Student: What is the target, and where does the binder sit on it?

Tutor: It is a Roadblock/LC7 family protein from Pyrobaculum. The modelled site is a helix face rich in alanine and leucine, together with a neighbouring loop carrying charged residues.

Student: The target sequence is: MESKYREELSLFLSRTGGDVLGAVMARRDGLPVASAAPGMDPKAISALAALALGTLRKVGDELKIGGVRQVVAYYDSRVIVMWPARELYIIAVANADANIGLIFLELERLAKRLAEL

The starting design, a 94-residue minibinder, is: HETHEELAEKLEKIVGKALENEGKKEKLKETLKELLEDEDEDVSLEAKQLANVILWAAESIPDPEKAQKIVKEAIANVPADALEQLIELLEANS

Folding the sequences together gives this model.
């Protein structure tokens, strides 16, 4: 199962035109399940992203506006996209000038494929 | 009955001391790995998320002061019941 998830992440990287530098699939508790993230720390990405998503979940609960669908965080040098997909989080780290529209389309596609596995 | 601030200070002290001592740090890492590997349905998602951040910091950040700062910030973002769960776990395994 891990190798299949990793293959899907590698395909996602190739389909986003080089804009995505790495991606991680994580359990909601922050444990990484698979990664395609050369030169990165998938444990750090998954642990820190899961904590951040947990905080945003609390915001949604407190304001009564529902669950988190997607998060885009623009940093000085990178963009991080976080995509909850059922029991997993998909986290993509991309160039600051990345084509976000394409990344969203490909993450939606990836999330649907994960539901079929 | 304890406030979030009181629980945060307790957990910061337990983890902070462990991060400064190699033997305690290894025991901390073992305890957190077991929590994350076991299907303990009584432990909240938020406690597991915090455990993962603490484990990553203990494994990956050699400067204990830097690791302690990261842990302190993570603790601030987690509800009191999750802090209480980790305190109980770590005190039982100290």
């Amino acid at each position: 199962m891990e190798s299949k998830y990793r293959e899907e992440l590698s395909l996602f990287l190739s389909r986003t035109g080089g804009d995505v530098l790495g991606a991680v699939m994580a359990r909601r508790d922050g444990l990484p399940v698979a990664s395609a993230a050369p030169g990165m720390d998938p444990k750090a990405i998954s642990a820190l992203a899961a904590l951040a998503l947990g905080t945003l979940r609390k915001v949604g609960d407190e304001l009564k506006i529902g669950g988190v669908r997607q998060v885009v965080a623009y940093y000085d040098s990178r963009v991080i996209v976080m995509w909850p997909a059922r029991e997993l989080y998909i986290i993509a780290v991309a160039n600051a000038d990345a084509n976000i529209g394409l990344i969203f389309l490909e993450l939606e596609r990836l999330a649907k494929r994960l539901a079929e596995l | 009955h304890e406030t979030h601030e009181e629980l945060a200070e307790k957990l910061e002290k337990i983890v902070g001391k462990a991060l400064e001592n190699e033997g305690k740090k290894e025991k901390l890492k073992e305890t957190l790995k077991e929590l994350l590997e076991d299907e303990d349905e009584d432990v909240s998602l938020e406690a597991k998320q915090l455990a993962n951040v603490i484990l990553w910091a203990a494994e990956s950040i050699p400067d204990p002061e830097k690791a302690q700062k990261i842990v302190k910030e993570a603790i601030a973002n987690v509800p009191a019941d999750a802090l209480e769960q980790l305190i109980e776990l770590l005190e039982a395994n100290s």

How do they meet?

Tutor: Structures and outcomes here are all computed, so each verdict comes from a prediction rather than an experiment. Binder helix 3 supplies most of the contacts. Its L45, K48, Q49 and N52 meet the target loop around D29, while V53 and W56 lie along the target helix and E59 pairs with target K43. Each variant is compared with the parent, the best design so far.

Student: What does N52Y do to the binder?

Tutor: It is predicted to be strongly deleterious. N52 hydrogen-bonds to the backbone of target D29, and with tyrosine the binder cannot be placed reliably. The ring is probably too bulky to sit against this loop.

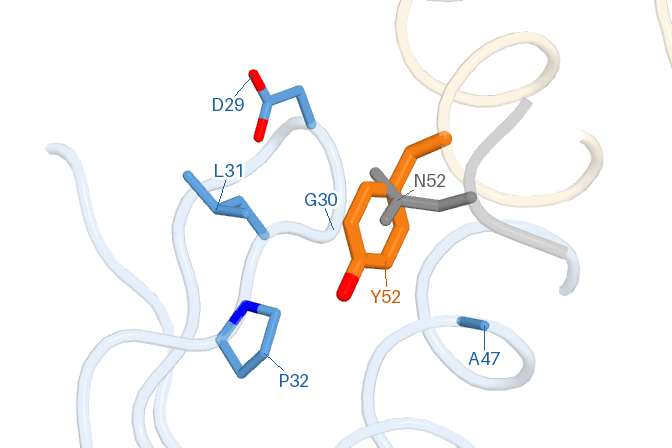
N52Y, with the old side chain in gray, the new one in orange, and target D29, G30, L31, P32 and A47 in blue. These views use one predicted model apiece and draw its polar contacts as dashes; some don't hold up in repeat predictions, and the text doesn't count them.

Student: And A74Y, in helix 4?

Tutor: The prediction is deleterious. Alanine only grazes target L51, whereas tyrosine rests against L48 and L51, and binder Q49 gains contacts with target A50 and L51. These added contacts do not explain the decline.

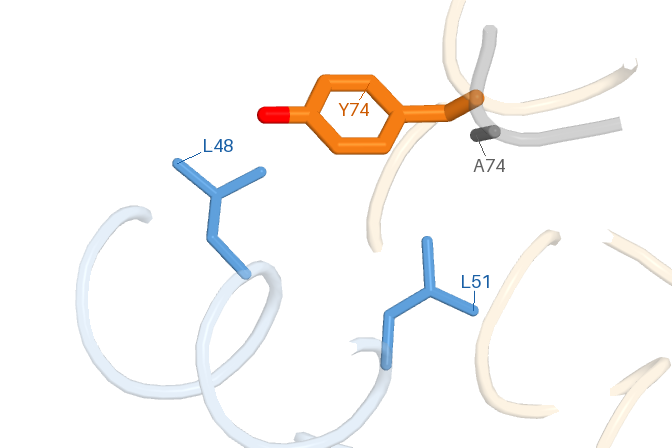
A74Y beside target L48 and L51.

Student: What about V53I+N77T?

Tutor: That pair is predicted to be deleterious. Isoleucine keeps valine's contacts with target A47 and L51 and adds L48. In helix 4, N77 has a backbone hydrogen bond to target K58, but threonine only brushes L51, T55 and K58. Either substitution could be responsible.

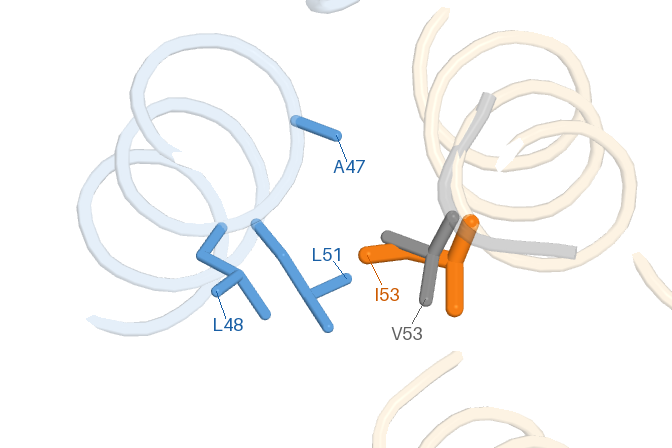
V53I with target A47, L48 and L51.

Student: How does Q49S+V78A fare?

Tutor: A large deleterious effect is predicted, with no dependable binding arrangement. Q49 hydrogen-bonds to the backbone of target R28 and lies against D29 and A50, which serine may be too short to reach. V78, in a binder loop, only skims target L51 and K58, but its share cannot be separated.

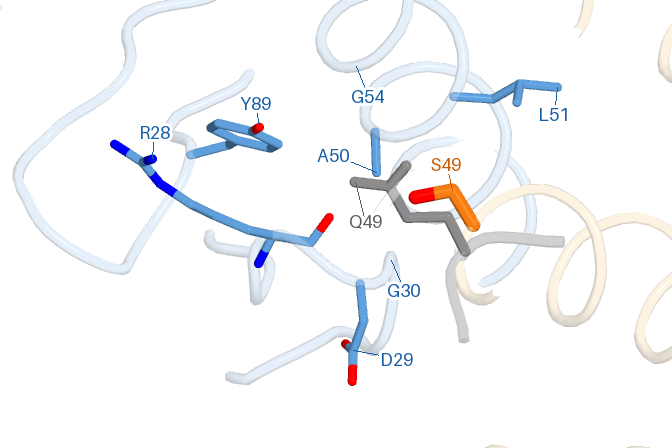
Q49S amid target R28, D29, A50 and L51.

Student: What about Q49K alone?

Tutor: It is predicted to be strongly deleterious, leaving the complex uncertain. Lysine has ample length but replaces a neutral amide with a positive charge near target R28. This suggests that the position needs glutamine's chemistry as well as its reach.

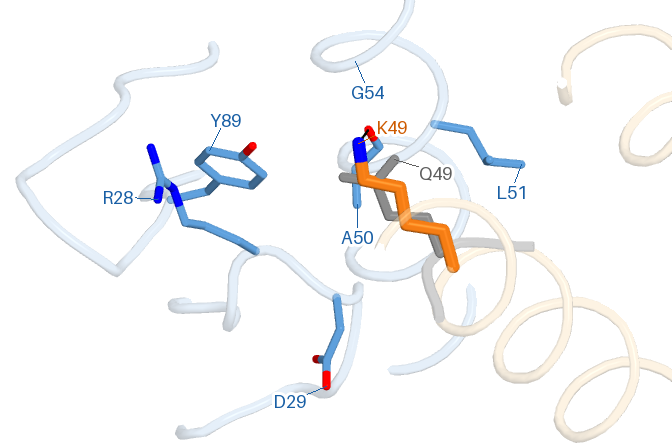
Q49K near target R28, D29, A50 and Y89.

Student: And L45D+E59Q?

Tutor: The variant is predicted to be highly deleterious, and its placement is unreliable. L45 rests against target R28 and D29, so aspartate would put a negative charge beside D29. Glutamine also cannot keep E59's salt bridge to target K43. Both may contribute.

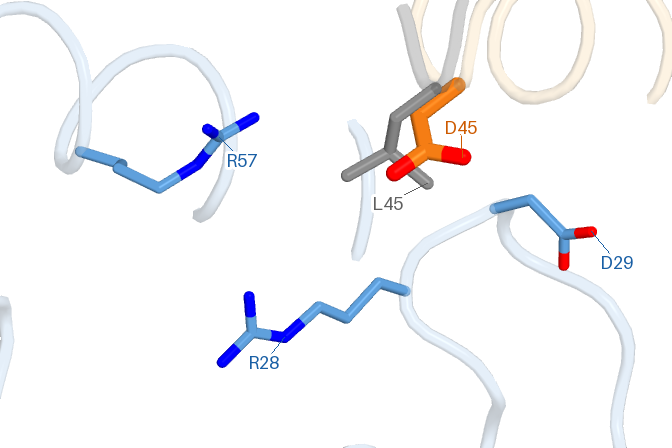
L45D with target R28, D29 and R57.

Student: What happens with Q49D+N52Y?

Tutor: Together they are predicted to be strongly deleterious, and no trustworthy complex emerges. The amides that bond to the backbone of target R28 and D29 are both replaced. N52Y is damaging alone, so this says little about aspartate itself.

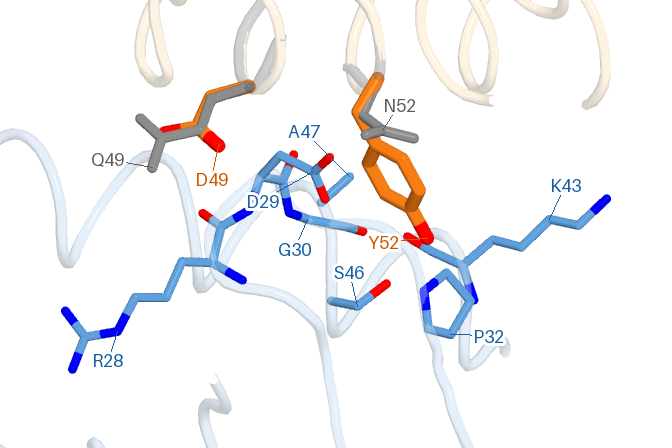
Q49D+N52Y laid onto the parent's pose, near target R28, D29, G30 and A47.

Student: What does E46R do?

Tutor: It is predicted to be strongly beneficial, and this variant becomes the parent. E46, in helix 3, makes no lasting contact with the target. Arginine hydrogen-bonds to target T55 and the backbone of L51, and lies over G54. Binder Q49 adds a bond to the backbone of target A50, and both Q49 and N77 now press against L51. Arginine's length and hydrogen-bond donors plausibly suit a spot where glycine leaves the target helix exposed.

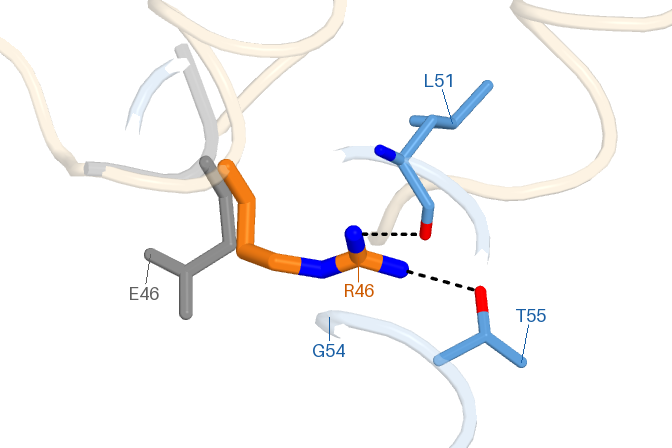
E46R beside target L51, G54 and T55.

Student: On that parent, what about L50Q?

Tutor: The prediction is strongly deleterious. Binder L50 has only a glancing contact with target L51, yet glutamine leaves the binder without a settled position. Perhaps leucine supports the binder's own hydrophobic packing, since so light a contact hardly explains the loss.

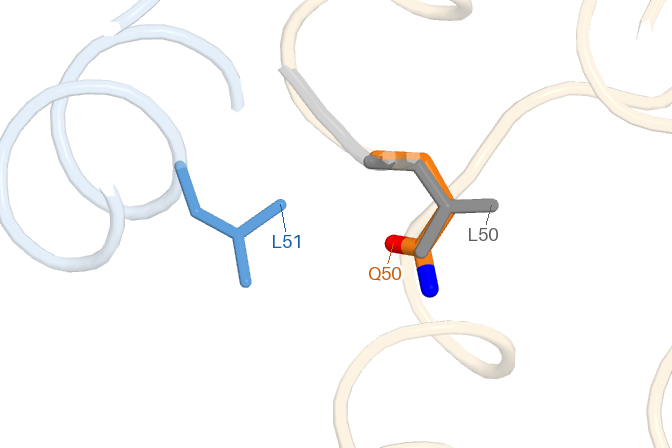
L50Q next to target L51.

Student: And L36I+E59R?

Tutor: This variant is predicted to be deleterious. In helix 2, L36's backbone hydrogen bond to target R27 gives way to faint contacts with R27 and D29. R59 puts a positive charge by target K43, where there was a salt bridge. Binder K48 also ends up near the like-charged R27, while binder W56 and N77 lose their packing against K43 and L51, respectively. Repulsion is a plausible cause, though neither substitution is isolated.

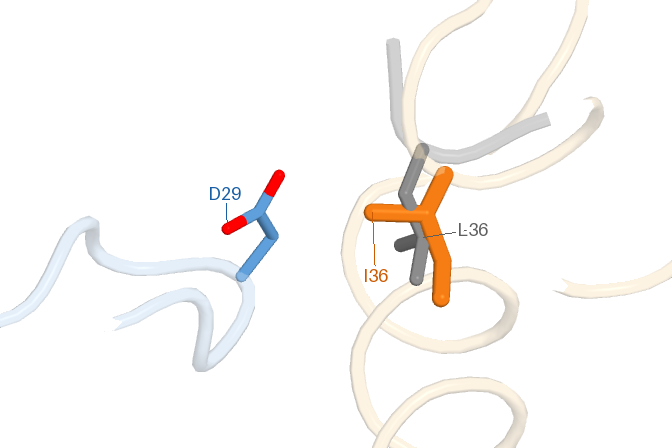
L36I next to target D29.

Student: How about R46I+L50I?

Tutor: It is predicted to be strongly deleterious. I46 only brushes target L51 and T55, without arginine's hydrogen bonds. I50 sits more firmly against L51 and binder N52 meets target L31, while binder N77 loses its packing with L51. Losing arginine probably matters, given E46R, but L50I may contribute.

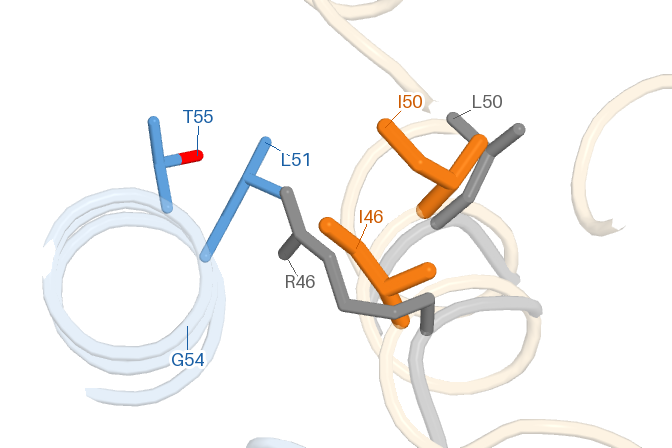
R46I+L50I with target L51, G54 and T55.

Student: What comes of L45V+Q49N?

Tutor: A strongly deleterious result is predicted, with no reliable placement. In the parent, L45 covers target R28 and D29, and Q49 bridges the backbones of R28 and A50. Both substitutions keep the chemical class but shorten the side chain, suggesting that reach matters at one or both positions.

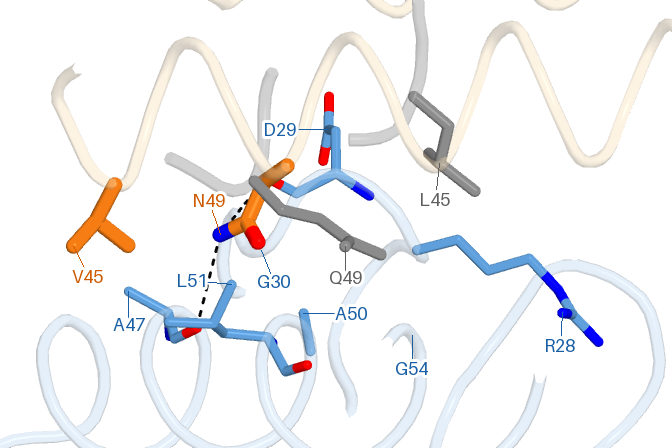
L45V+Q49N among target R28, D29, A50 and L51.

Student: And K48F+W56F?

Tutor: These are predicted to be highly deleterious, and the binding mode becomes uncertain. K48 lies against target D29, while W56 hydrogen-bonds to target D41 and covers K43, A44 and L48. Phenylalanine offers neither lysine's charge nor tryptophan's ring NH, and either loss could matter.

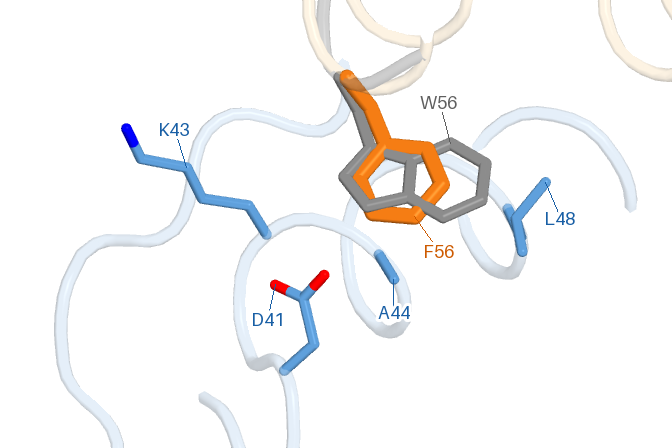
W56F laid onto the parent's pose, with target D41, K43, A44 and L48.

Student: What does V78Y do?

Tutor: It is predicted to be strongly deleterious. Valine just grazes target L51, and with tyrosine no convincing complex forms. The binder loop may lack room for a ring, although the contacts do not settle this.

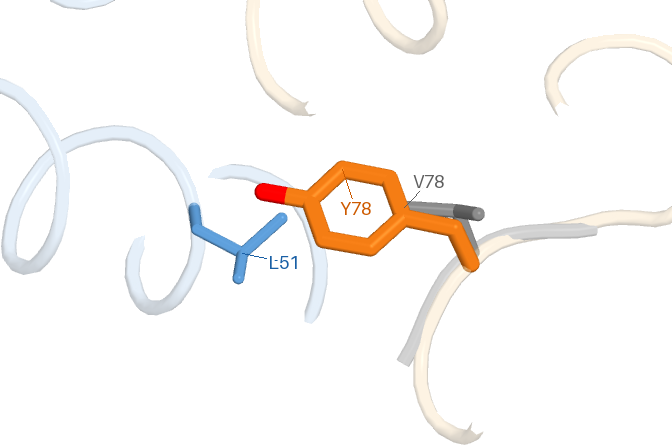
V78Y laid onto the parent's pose, near target L51.

Student: What about N77M?

Tutor: N77M is predicted to be beneficial and joins E46R in the parent. Both asparagine and methionine lie against target L51. A flexible, nonpolar side chain is presumably a better partner for that leucine than an amide is.

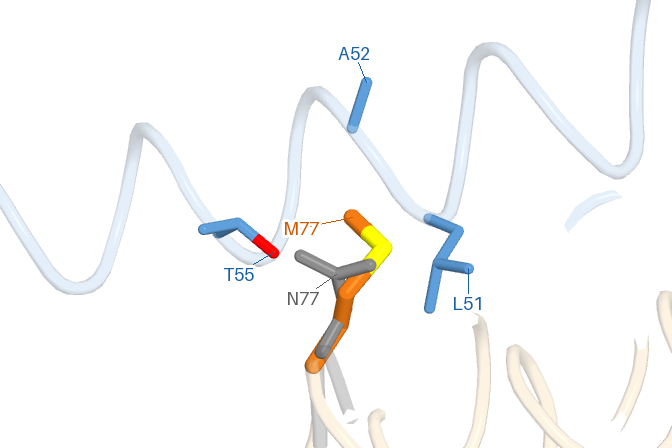
N77M beside target L51, A52 and T55.

Student: And N52A+A57V?

Tutor: The pair is predicted to be beneficial, and both are carried forward. Binder A52 gives up the hydrogen bond to the backbone of target D29 but stays against G30, and binder L36 gains packing with target D29 and L31. Position 57, in helix 3, has no persistent target contact before or after. Alanine may let the target loop nestle closer, or valine may steady the binder, but neither can be credited alone.

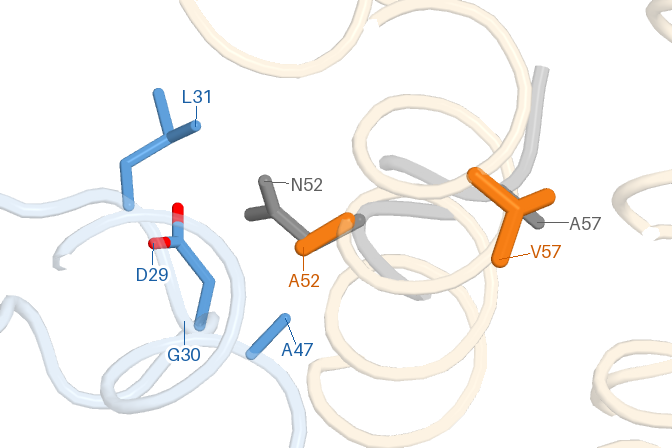
N52A+A57V with target D29, G30, L31 and A47.

Student: Which design is best overall?

Tutor: The one carrying E46R+N52A+A57V+N77M. Its predicted interface is confident and far better than that of the starting design.

Its sequence is: HETHEELAEKLEKIVGKALENEGKKEKLKETLKELLEDEDEDVSLRAKQLAAVILWVAESIPDPEKAQKIVKEAIAMVPADALEQLIELLEANS

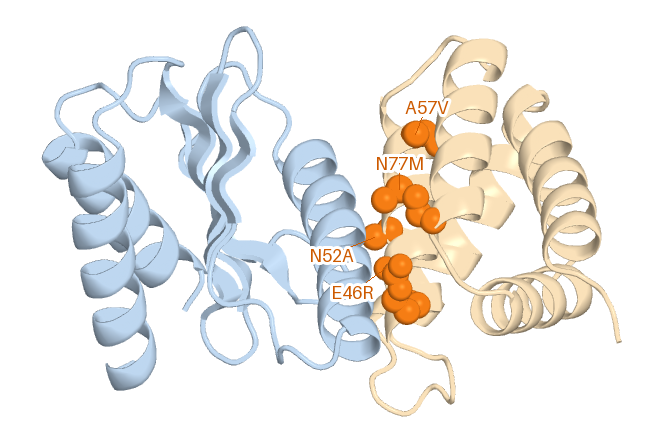
The whole final complex, with the target in pale blue, the binder in pale orange, and the side chains that differ from the start as orange spheres.

Student: So what does this target want from a binder?

Tutor: The predictions favor a helix whose long polar side chains reach the target's backbone. Arginine at binder position 46 bonds to target L51 and also T55, and glutamine at 49 links target R28 and A50. Around the side chain of target L51 they favor nonpolar partners, namely binder V53 and M77, with L50 and V78 retained at the margin.

Along the target loop, the favored design keeps binder L36, L45 and K48. It has a small alanine at 52, alongside V57, so the hydrogen bond from position 52 appears dispensable. It also keeps W56 for target D41 and the helix face, and E59 for target K43. The support for L36, L45, K48, V53, W56 and E59 comes only from their contacts and from paired substitutions.

The predictions disfavor tyrosine at binder positions 52, 74 and 78, lysine at 49 and glutamine at 50. Less directly, they argue against shortening 45 or 49 and against placing like charges beside target D29 or K43.